# Tuning a nanobody against a DUF4123 protein

The surface this nanobody covers combines a loop near the target's N-terminus with neighboring strands, loops and a short helical stretch, mixing acidic and nonpolar side chains. The target is a DUF4123 domain-containing protein from Burkholderiales, possibly just one domain of it.

Target sequence: MMNTAHWRVQELQHHSADIAWLNAEDARRAYEVAGLHDSKTHFGLNVNTVDSIERLVFGNDAATATKWLRARMPGTQQIVVVFGEDECFLCSSVFLVENWSDIFVPSRDDAMIYSHDTPLILFYCHENEIEVGQRRVFD

Starting nanobody: QVQLVESGGGLVQAGGSLRLSCAASGFTSPIQNMAWYRQAPGKEREWVAAIFPRIGLRKYADSVKGRFTISRDNAKNTVYLQMNSLKPEDTAVYYCYVRSDSGYWGQGTQVTVSA

The two are predicted to dock like this:
């Protein structure tokens, strides 16, 4: 069960209607999934496990970034956001697209984001950059 | 064309119970999660409880844990808030919230708890 005193839980508690923090067991599993697709050479997606990687450097224009994300996260999907081994939550893709700039803090956060419904996967980097791709299905 | 209609509010003495209902209709996208918020006079709207049906999760604000229960009727797209052991500080307008392709809000129902 996620520690409710954890600083990130407190920081995001105004989103409590849309964020479902994973318990310790499920968070560890999500962290393992994230680790399969983590790059060994840069802060981003592993080119050996993720196809069709596109990258955007987020500038000062959050609206452009939001539009870019919306185009690549079609429909309404259930997604997992993984900041760390004990900092994982579920939300809808629509919620993430609407609120990414409130959720991810430049210079602080790295996060893997993957869909339960499709092979869609993203990596937000602390340099305020994002990569989007499709996980290869390995059985 | 999305409609959220809350009902079940009213006046109740401290220690009493109320059950709120929120009937959701007109959704063309799947509902992802549902919640209740409340707003007391002069205060900001605060989250009370949420339900995530796909994963069977129910969440509560610390101030209501053990006293309030959120539930839903899968067949009717209706979410409920059972409020027990009510306190005067629970007095507020209670709002239904539903996440689908966007976040949607109901008009609210008044709950008043007298000492």
């Amino acid at each position: 069960m996620m520690n409710t005193a954890h600083w990130r839980v407190q920081e995001l508690q105004h989103h409590s209607a849309d964020i479902a923090w994973l318990n310790a067991e499920d968070a560890r599993r999500a962290y393992e999934v994230a680790g399969l697709h983590d790059s060994k050479t840069h802060f981003g997606l592993n080119v050996n496990t993720v196809d069709s990687i596109e990258r955007l450097v987020f500038g000062n224009d959050a609206a452009t970034a939001t539009k870019w994300l919306r185009a690549r996260m079609p429909g309404t999907q259930q997604i997992v956001v993984v900041f760390g081994e004990d900092e994982c939550f579920l939300c809808s893709s629509v919620f993430l697209v609407e609120n990414w700039s409130d959720i991810f803090v430049p210079s602080r956060d790295d996060a893997m984001i993957y869909s339960h419904d499709t092979p869609l996967i993203l990596f937000y980097c602390h340099e305020n950059e994002i990569e989007v791709g499709q996980r290869r299905v390995f059985d | 064309q999305v409609q959220l209609v809350e009902s079940g509010g009213g006046l109740v003495q401290a220690g009493g119970s109320l059950r709120l209902s929120c009937a959701a209709s007109g959704f063309t996208s799947p509902i992802q999660n549902m919640a209740w918020y409340r707003q007391a006079p002069g205060k900001e709207r605060e989250w009370v409880a949420a339900i995530f049906p796909r994963i069977g999760l129910r969440k509560y604000a610390d101030s209501v844990k053990g006293r309030f229960t959120i539930s839903r009727d899968n067949a009717k797209n209706t979410v409920y808030l059972q409020m027990n052991s009510l306190k005067p500080e629970d007095t507020a307008v209670y709002y239904c919230y539903v996440r689908s392709d966007s976040g949607y809000w109901g008009q609210g129902t008044q709950v008043t708890v007298s000492a």

All structures and binding outcomes here come from computer prediction, not measurement. Numbering runs sequentially along each chain, without an antibody numbering scheme. Substitutions are always in the nanobody, and each variant is built on and compared with the current lead, initially the starting design.

## 1. N33M, A35N and R99G

Problem: In CDR1, N33 hydrogen-bonds to the target's D18 and A17 backbone, and A35 rests on that alanine. In CDR3, R99 forms salt bridges with the target's D18 and E98 and touches its F95. What happens when all three change?

Solution: The variant is predicted to be strongly deleterious, with no reliable binding pose. Losing both polar partners of the target's D18 is a plausible cause, though the substitutions cannot be separated.

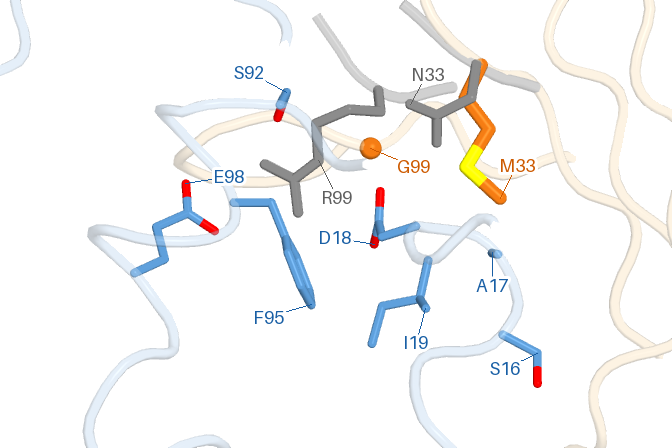
R99G and N33M overlaid on the earlier pose near the target's A17, D18 and E98, with old side chains gray, new ones orange and target residues blue. Dashes in these pictures mark polar contacts in a single prediction; the text goes by what most predictions agree on, which may be fewer bonds.

## 2. F52Y and L57V

Problem: In CDR2, F52 lies across the target's D18, I19 and A20, and L57 also meets A20. How do an added hydroxyl and a shorter side chain fare?

Solution: Together they are computed to be highly unfavorable, and the complex becomes uncertain. The hydroxyl may crowd the target loop, but valine could also be responsible.

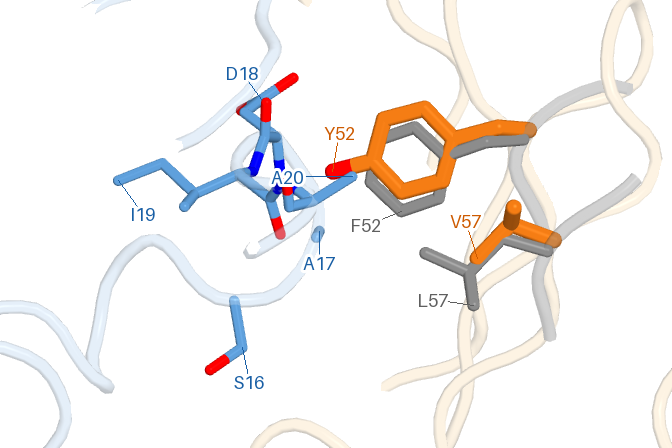
F52Y and L57V placed on the earlier pose beside target residues S16 through A20.

## 3. R99K

Problem: R99 bridges the target's D18 and E98. How does lysine compare?

Solution: This substitution alone is predicted to be severely deleterious, leaving no trustworthy pose. Positive charge is apparently insufficient. Arginine's longer reach and broad guanidinium group probably let it engage both carboxylates.

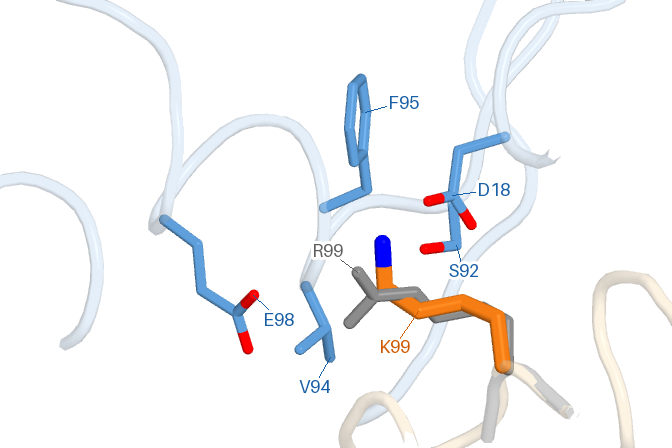
R99K overlaid on the earlier pose near the target's D18, F95 and E98.

## 4. A50W and S102N

Problem: A50 in CDR2 grazes the target's S16 and A17, and S102 in CDR3 skims its V94 and E98. What do larger side chains do here?

Solution: The pair is computed to be very unfavorable, and the nanobody finds no dependable placement. Tryptophan may not fit against the target loop, although its effect is not isolated.

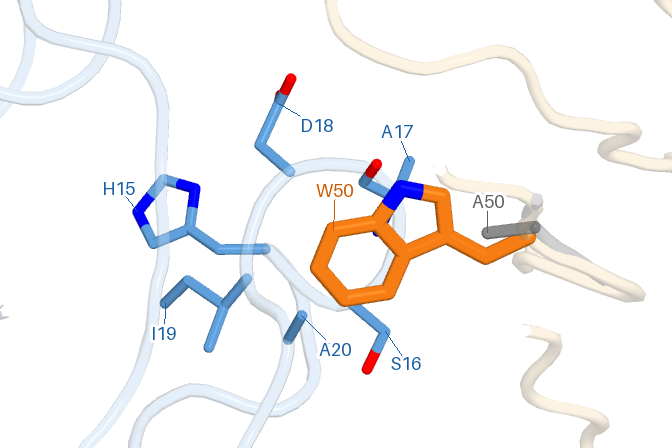
A50W placed on the earlier pose beside target residues H15 through A20.

## 5. S102G

Problem: S102 only brushes the target's V94 and E98. What follows from removing its side chain?

Solution: The change is predicted to be neutral and is not kept. Glycine makes the same faint contacts, while A50 settles against the target's A17. The serine hydroxyl seems to contribute little.

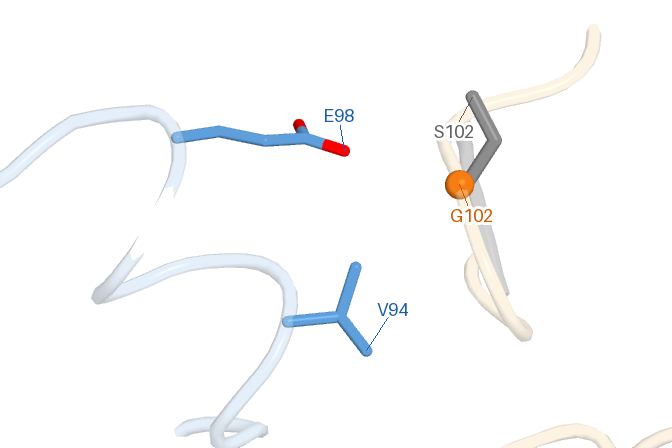
S102G next to the target's V94 and E98.

## 6. R58T

Problem: R58 in CDR2 has no lasting contact with the target. What does threonine do there?

Solution: R58T is predicted to be beneficial and joins the current lead. Threonine makes no steady contact either, so the interface does not explain the gain. Its preference for beta strands might help support CDR2.

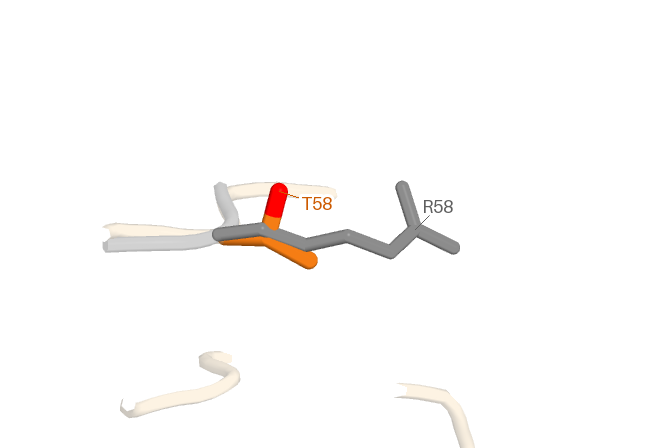
R58T, with no target residue near enough to show.

## 7. F52V and R54P

Problem: F52 covers the target's D18 through A20, while R54, also in CDR2, leans on its Q78 and forms a salt bridge with its D117. How do valine and proline compare?

Solution: The outcome is computed to be strongly unfavorable, with no convincing pose. The variant gives up an aromatic surface and a charge pair, and proline may distort the loop.

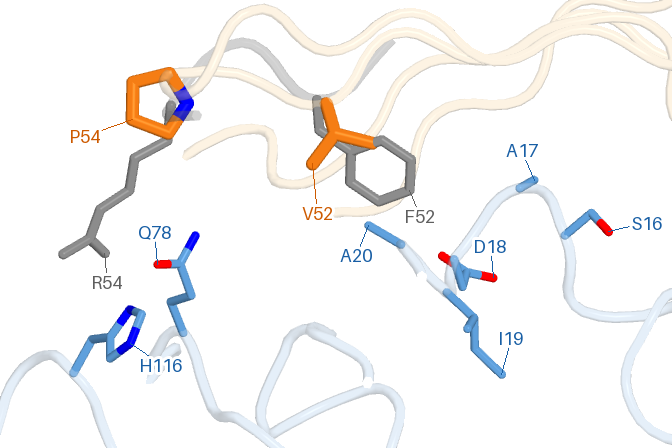
F52V and R54P overlaid on the earlier pose near the target's D18, I19, A20 and Q78.

## 8. F52E and R54D

Problem: The same two residues contact the target's D18 region and D117. What if both become acidic?

Solution: This too is predicted to be highly deleterious, and no reliable complex emerges. Each new carboxylate would sit near a target aspartate, so repulsion may compound the lost packing.

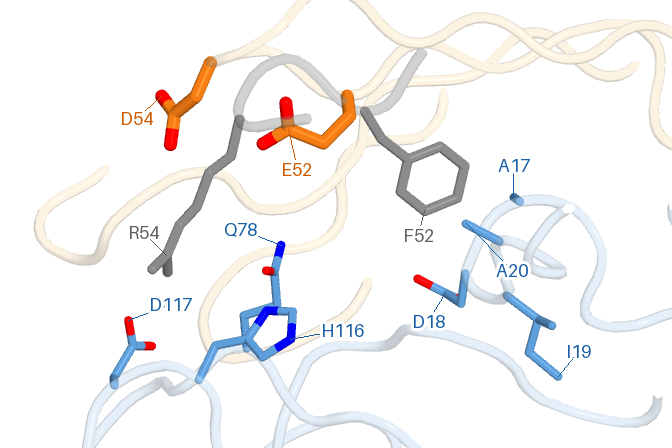
F52E and R54D placed on the earlier pose near the target's D18 and D117.

## 9. L57F and S102G

Problem: L57 rests on the target's A20, and S102 lies loosely by its V94 and E98. How does an aromatic ring pair with glycine?

Solution: The combination is computed to be unfavorable. F57 still meets the target's A20, and G102 keeps its light contacts. Since S102G was neutral earlier, phenylalanine is the likelier cause, adding bulk without a new partner.

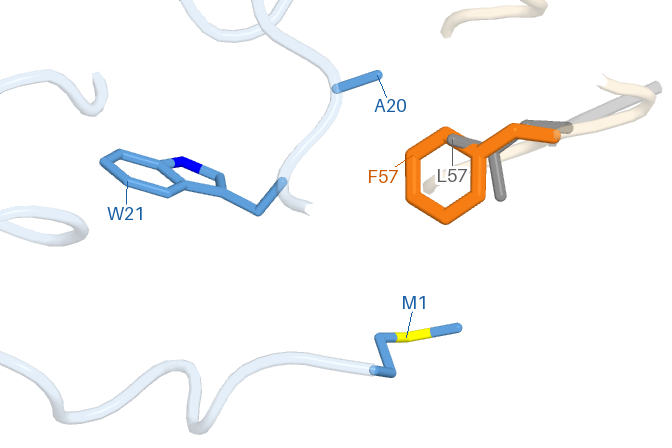
L57F beside the target's M1, A20 and W21.

## 10. G56D and S100A

Problem: G56 in CDR2 makes no persistent target contact, and S100 in CDR3 grazes the target's T76 and V94. What do aspartate and alanine bring?

Solution: The pair is predicted to be beneficial, and both enter the current lead. Contacts at these positions stay as they were, leaving the gain unexplained and the credit undivided.

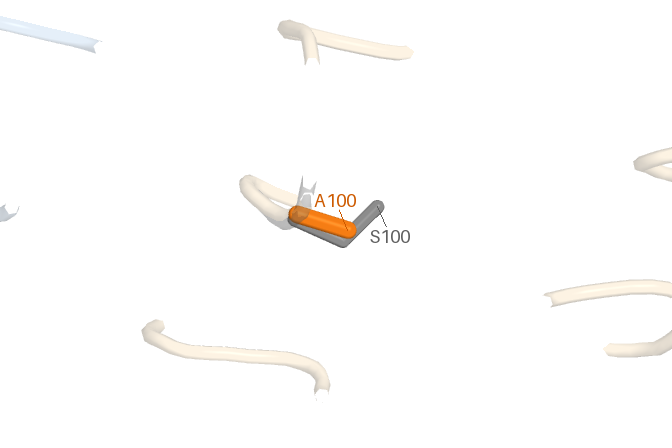
S100A, with no target residue close enough to appear.

## 11. N33V

Problem: N33 hydrogen-bonds to the target's D18 and A17 backbone. What does a nonpolar residue of similar size do?

Solution: Valine is computed to be sharply unfavorable. It only skims those two residues, while A35 loses contact with the target's A17 and I55 with its L90. The asparagine's hydrogen bonds probably help seat the wider interface.

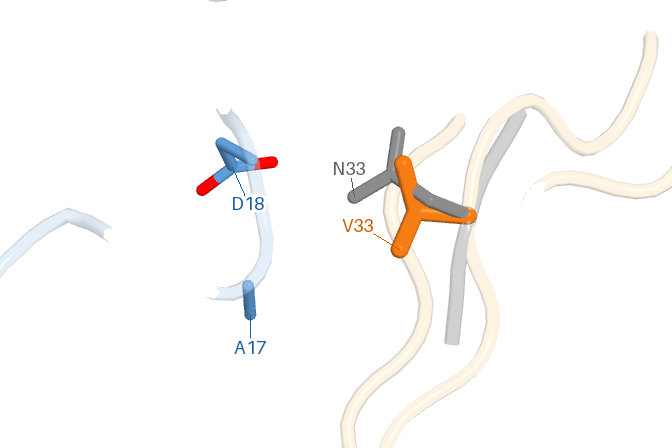
N33V beside the target's A17 and D18.

## 12. S102T

Problem: S102 sits at the fringe of the target's V94 and E98. What does an extra methyl group change?

Solution: The predicted effect is neutral, so the current lead stands. T102 gains a hydrogen bond to the target's E98, but a bond at the edge may do little more than replace one to water.

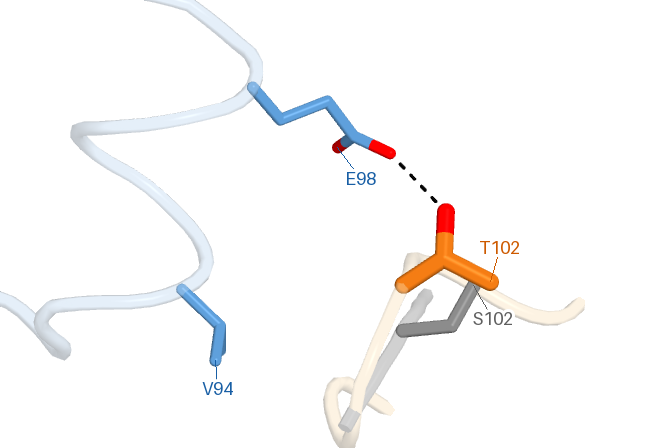
S102T near the target's V94 and E98.

## 13. A100V

Problem: A100 lightly touches the target's T76 and V94. How does a branched side chain fare?

Solution: A100V is predicted to be deleterious. Valine grazes only the target's V94, and A50 loses the contact it has with the target's A17 in the current lead. The added bulk may shift how the nanobody sits.

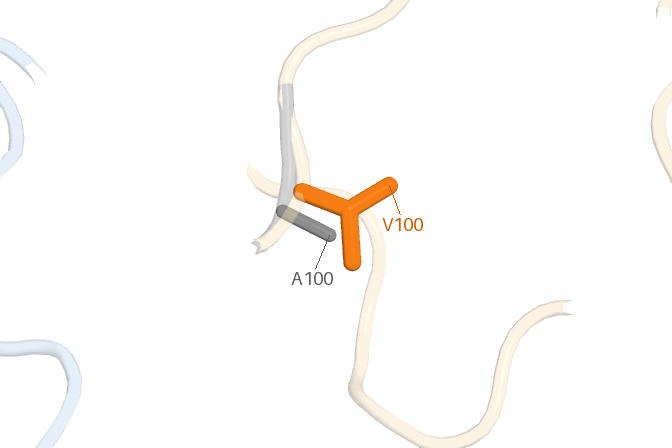
A100V, with no target residue within drawing range.

## 14. N33P, A50D and S102E

Problem: N33 bonds to the target's A17 and D18, A50 rests on that alanine, and S102 borders the target's E98. What do a proline and two acids do?

Solution: The trio is computed to be severely unfavorable, without a credible pose. Proline cannot donate asparagine's hydrogen bonds, and the acids would approach an already acidic surface. Any of the three could contribute.

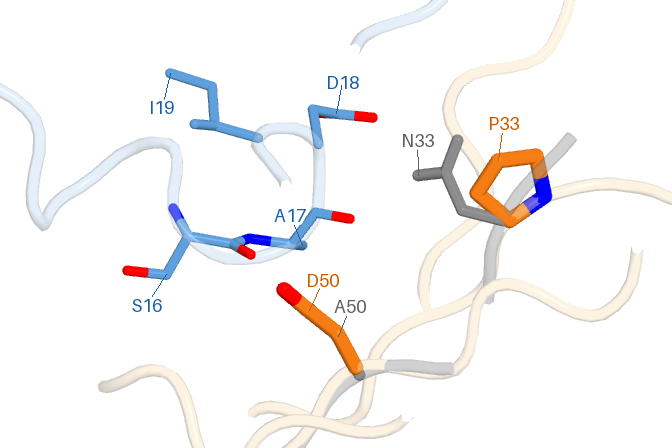
N33P and A50D overlaid on the earlier pose beside target residues S16 through I19.

## 15. L57T, S102G and G103I

Problem: L57 contacts the target's A20, S102 brushes its V94 and E98, and G103 in CDR3 just reaches E98. What happens when these change together?

Solution: The set is predicted to be beneficial and is carried forward. T57 lets go of the target, G102 skims only its V94, and I103 skims its E98. Elsewhere, Q32 gains packing and a hydrogen bond with the target's Q78, and R54 reaches its L90. A small repositioning may explain the gain, but no single substitution can claim it.

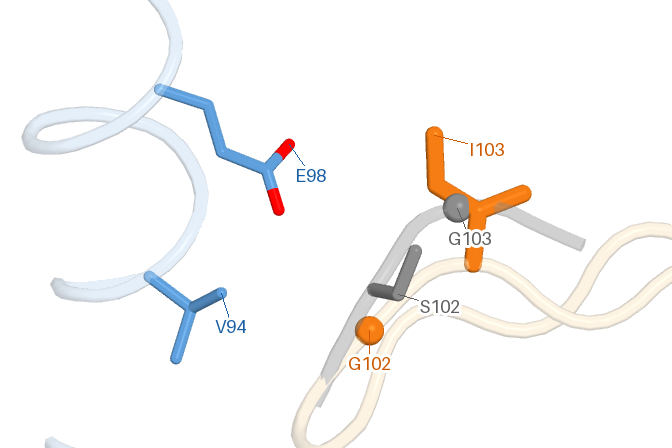
S102G and G103I near the target's V94 and E98.

## 16. Q32Y, T57L and A100V

Problem: Q32 in CDR1 contacts the target's T76, Q78 and S92, hydrogen-bonding to Q78. T57 has no steady partner, and A100 grazes the target's T76 and V94. How do three larger residues fare?

Solution: The variant is computed to be strongly unfavorable, despite new contacts. Y32 additionally reaches the target's Q77 and C91, L57 regains its A20, and the V100 backbone hydrogen-bonds to its T76. However, F52 loses the target's A17, and R99 trades packing on its S92 for D18. The extra bulk may displace central residues, and A100V was already unfavorable alone.

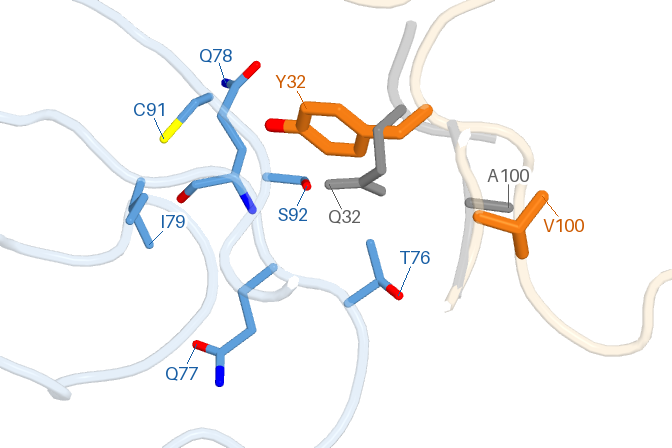
Q32Y and A100V near the target's T76, Q77, Q78, C91 and S92.

## What this target wants

The best design is variant 15, which carries G56D, L57T, R58T, S100A, S102G and G103I. It is predicted to bind far better than the start, with a confidently modelled interface.

Final nanobody: QVQLVESGGGLVQAGGSLRLSCAASGFTSPIQNMAWYRQAPGKEREWVAAIFPRIDTTKYADSVKGRFTISRDNAKNTVYLQMNSLKPEDTAVYYCYVRADGIYWGQGTQVTVSA

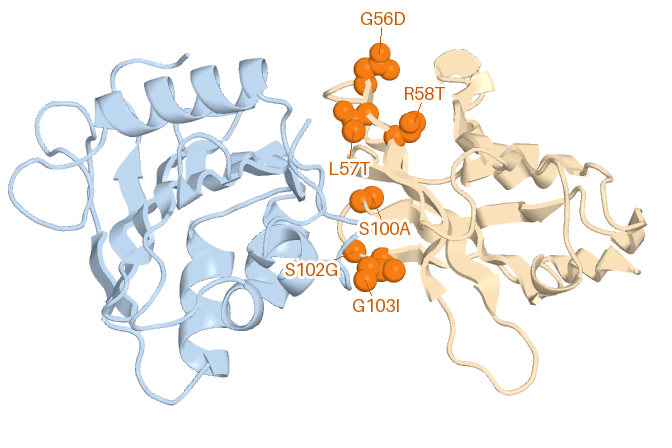
The final complex, with the target pale blue, the nanobody pale orange and side chains that differ from the start as orange spheres.

The predictions favor a close fit around the target's A17 and D18. Its A17 nestles among the nanobody's A35, Y37, W47, A50, F52 and Y97, while its D18 takes hydrogen bonds from N33 and Y97 and a salt bridge from R99. Single substitutions give the firmest guidance: keep asparagine at 33 and arginine at 99, and prefer alanine to valine at 100.

Combined substitutions suggest, less directly, keeping a small residue at 50, phenylalanine at 52, arginine at 54 for the target's D117, and glutamine at 32 for its Q78. I55 on the target's L90 and K59 on its S16 and I19 backbone round out the interface, though neither is varied here.

The predictions disfavor variants that crowd the central loop or put acids at 50, 52 and 54. The computed gains come from peripheral positions with little or no target contact, and extra contacts alone do not signal a better design.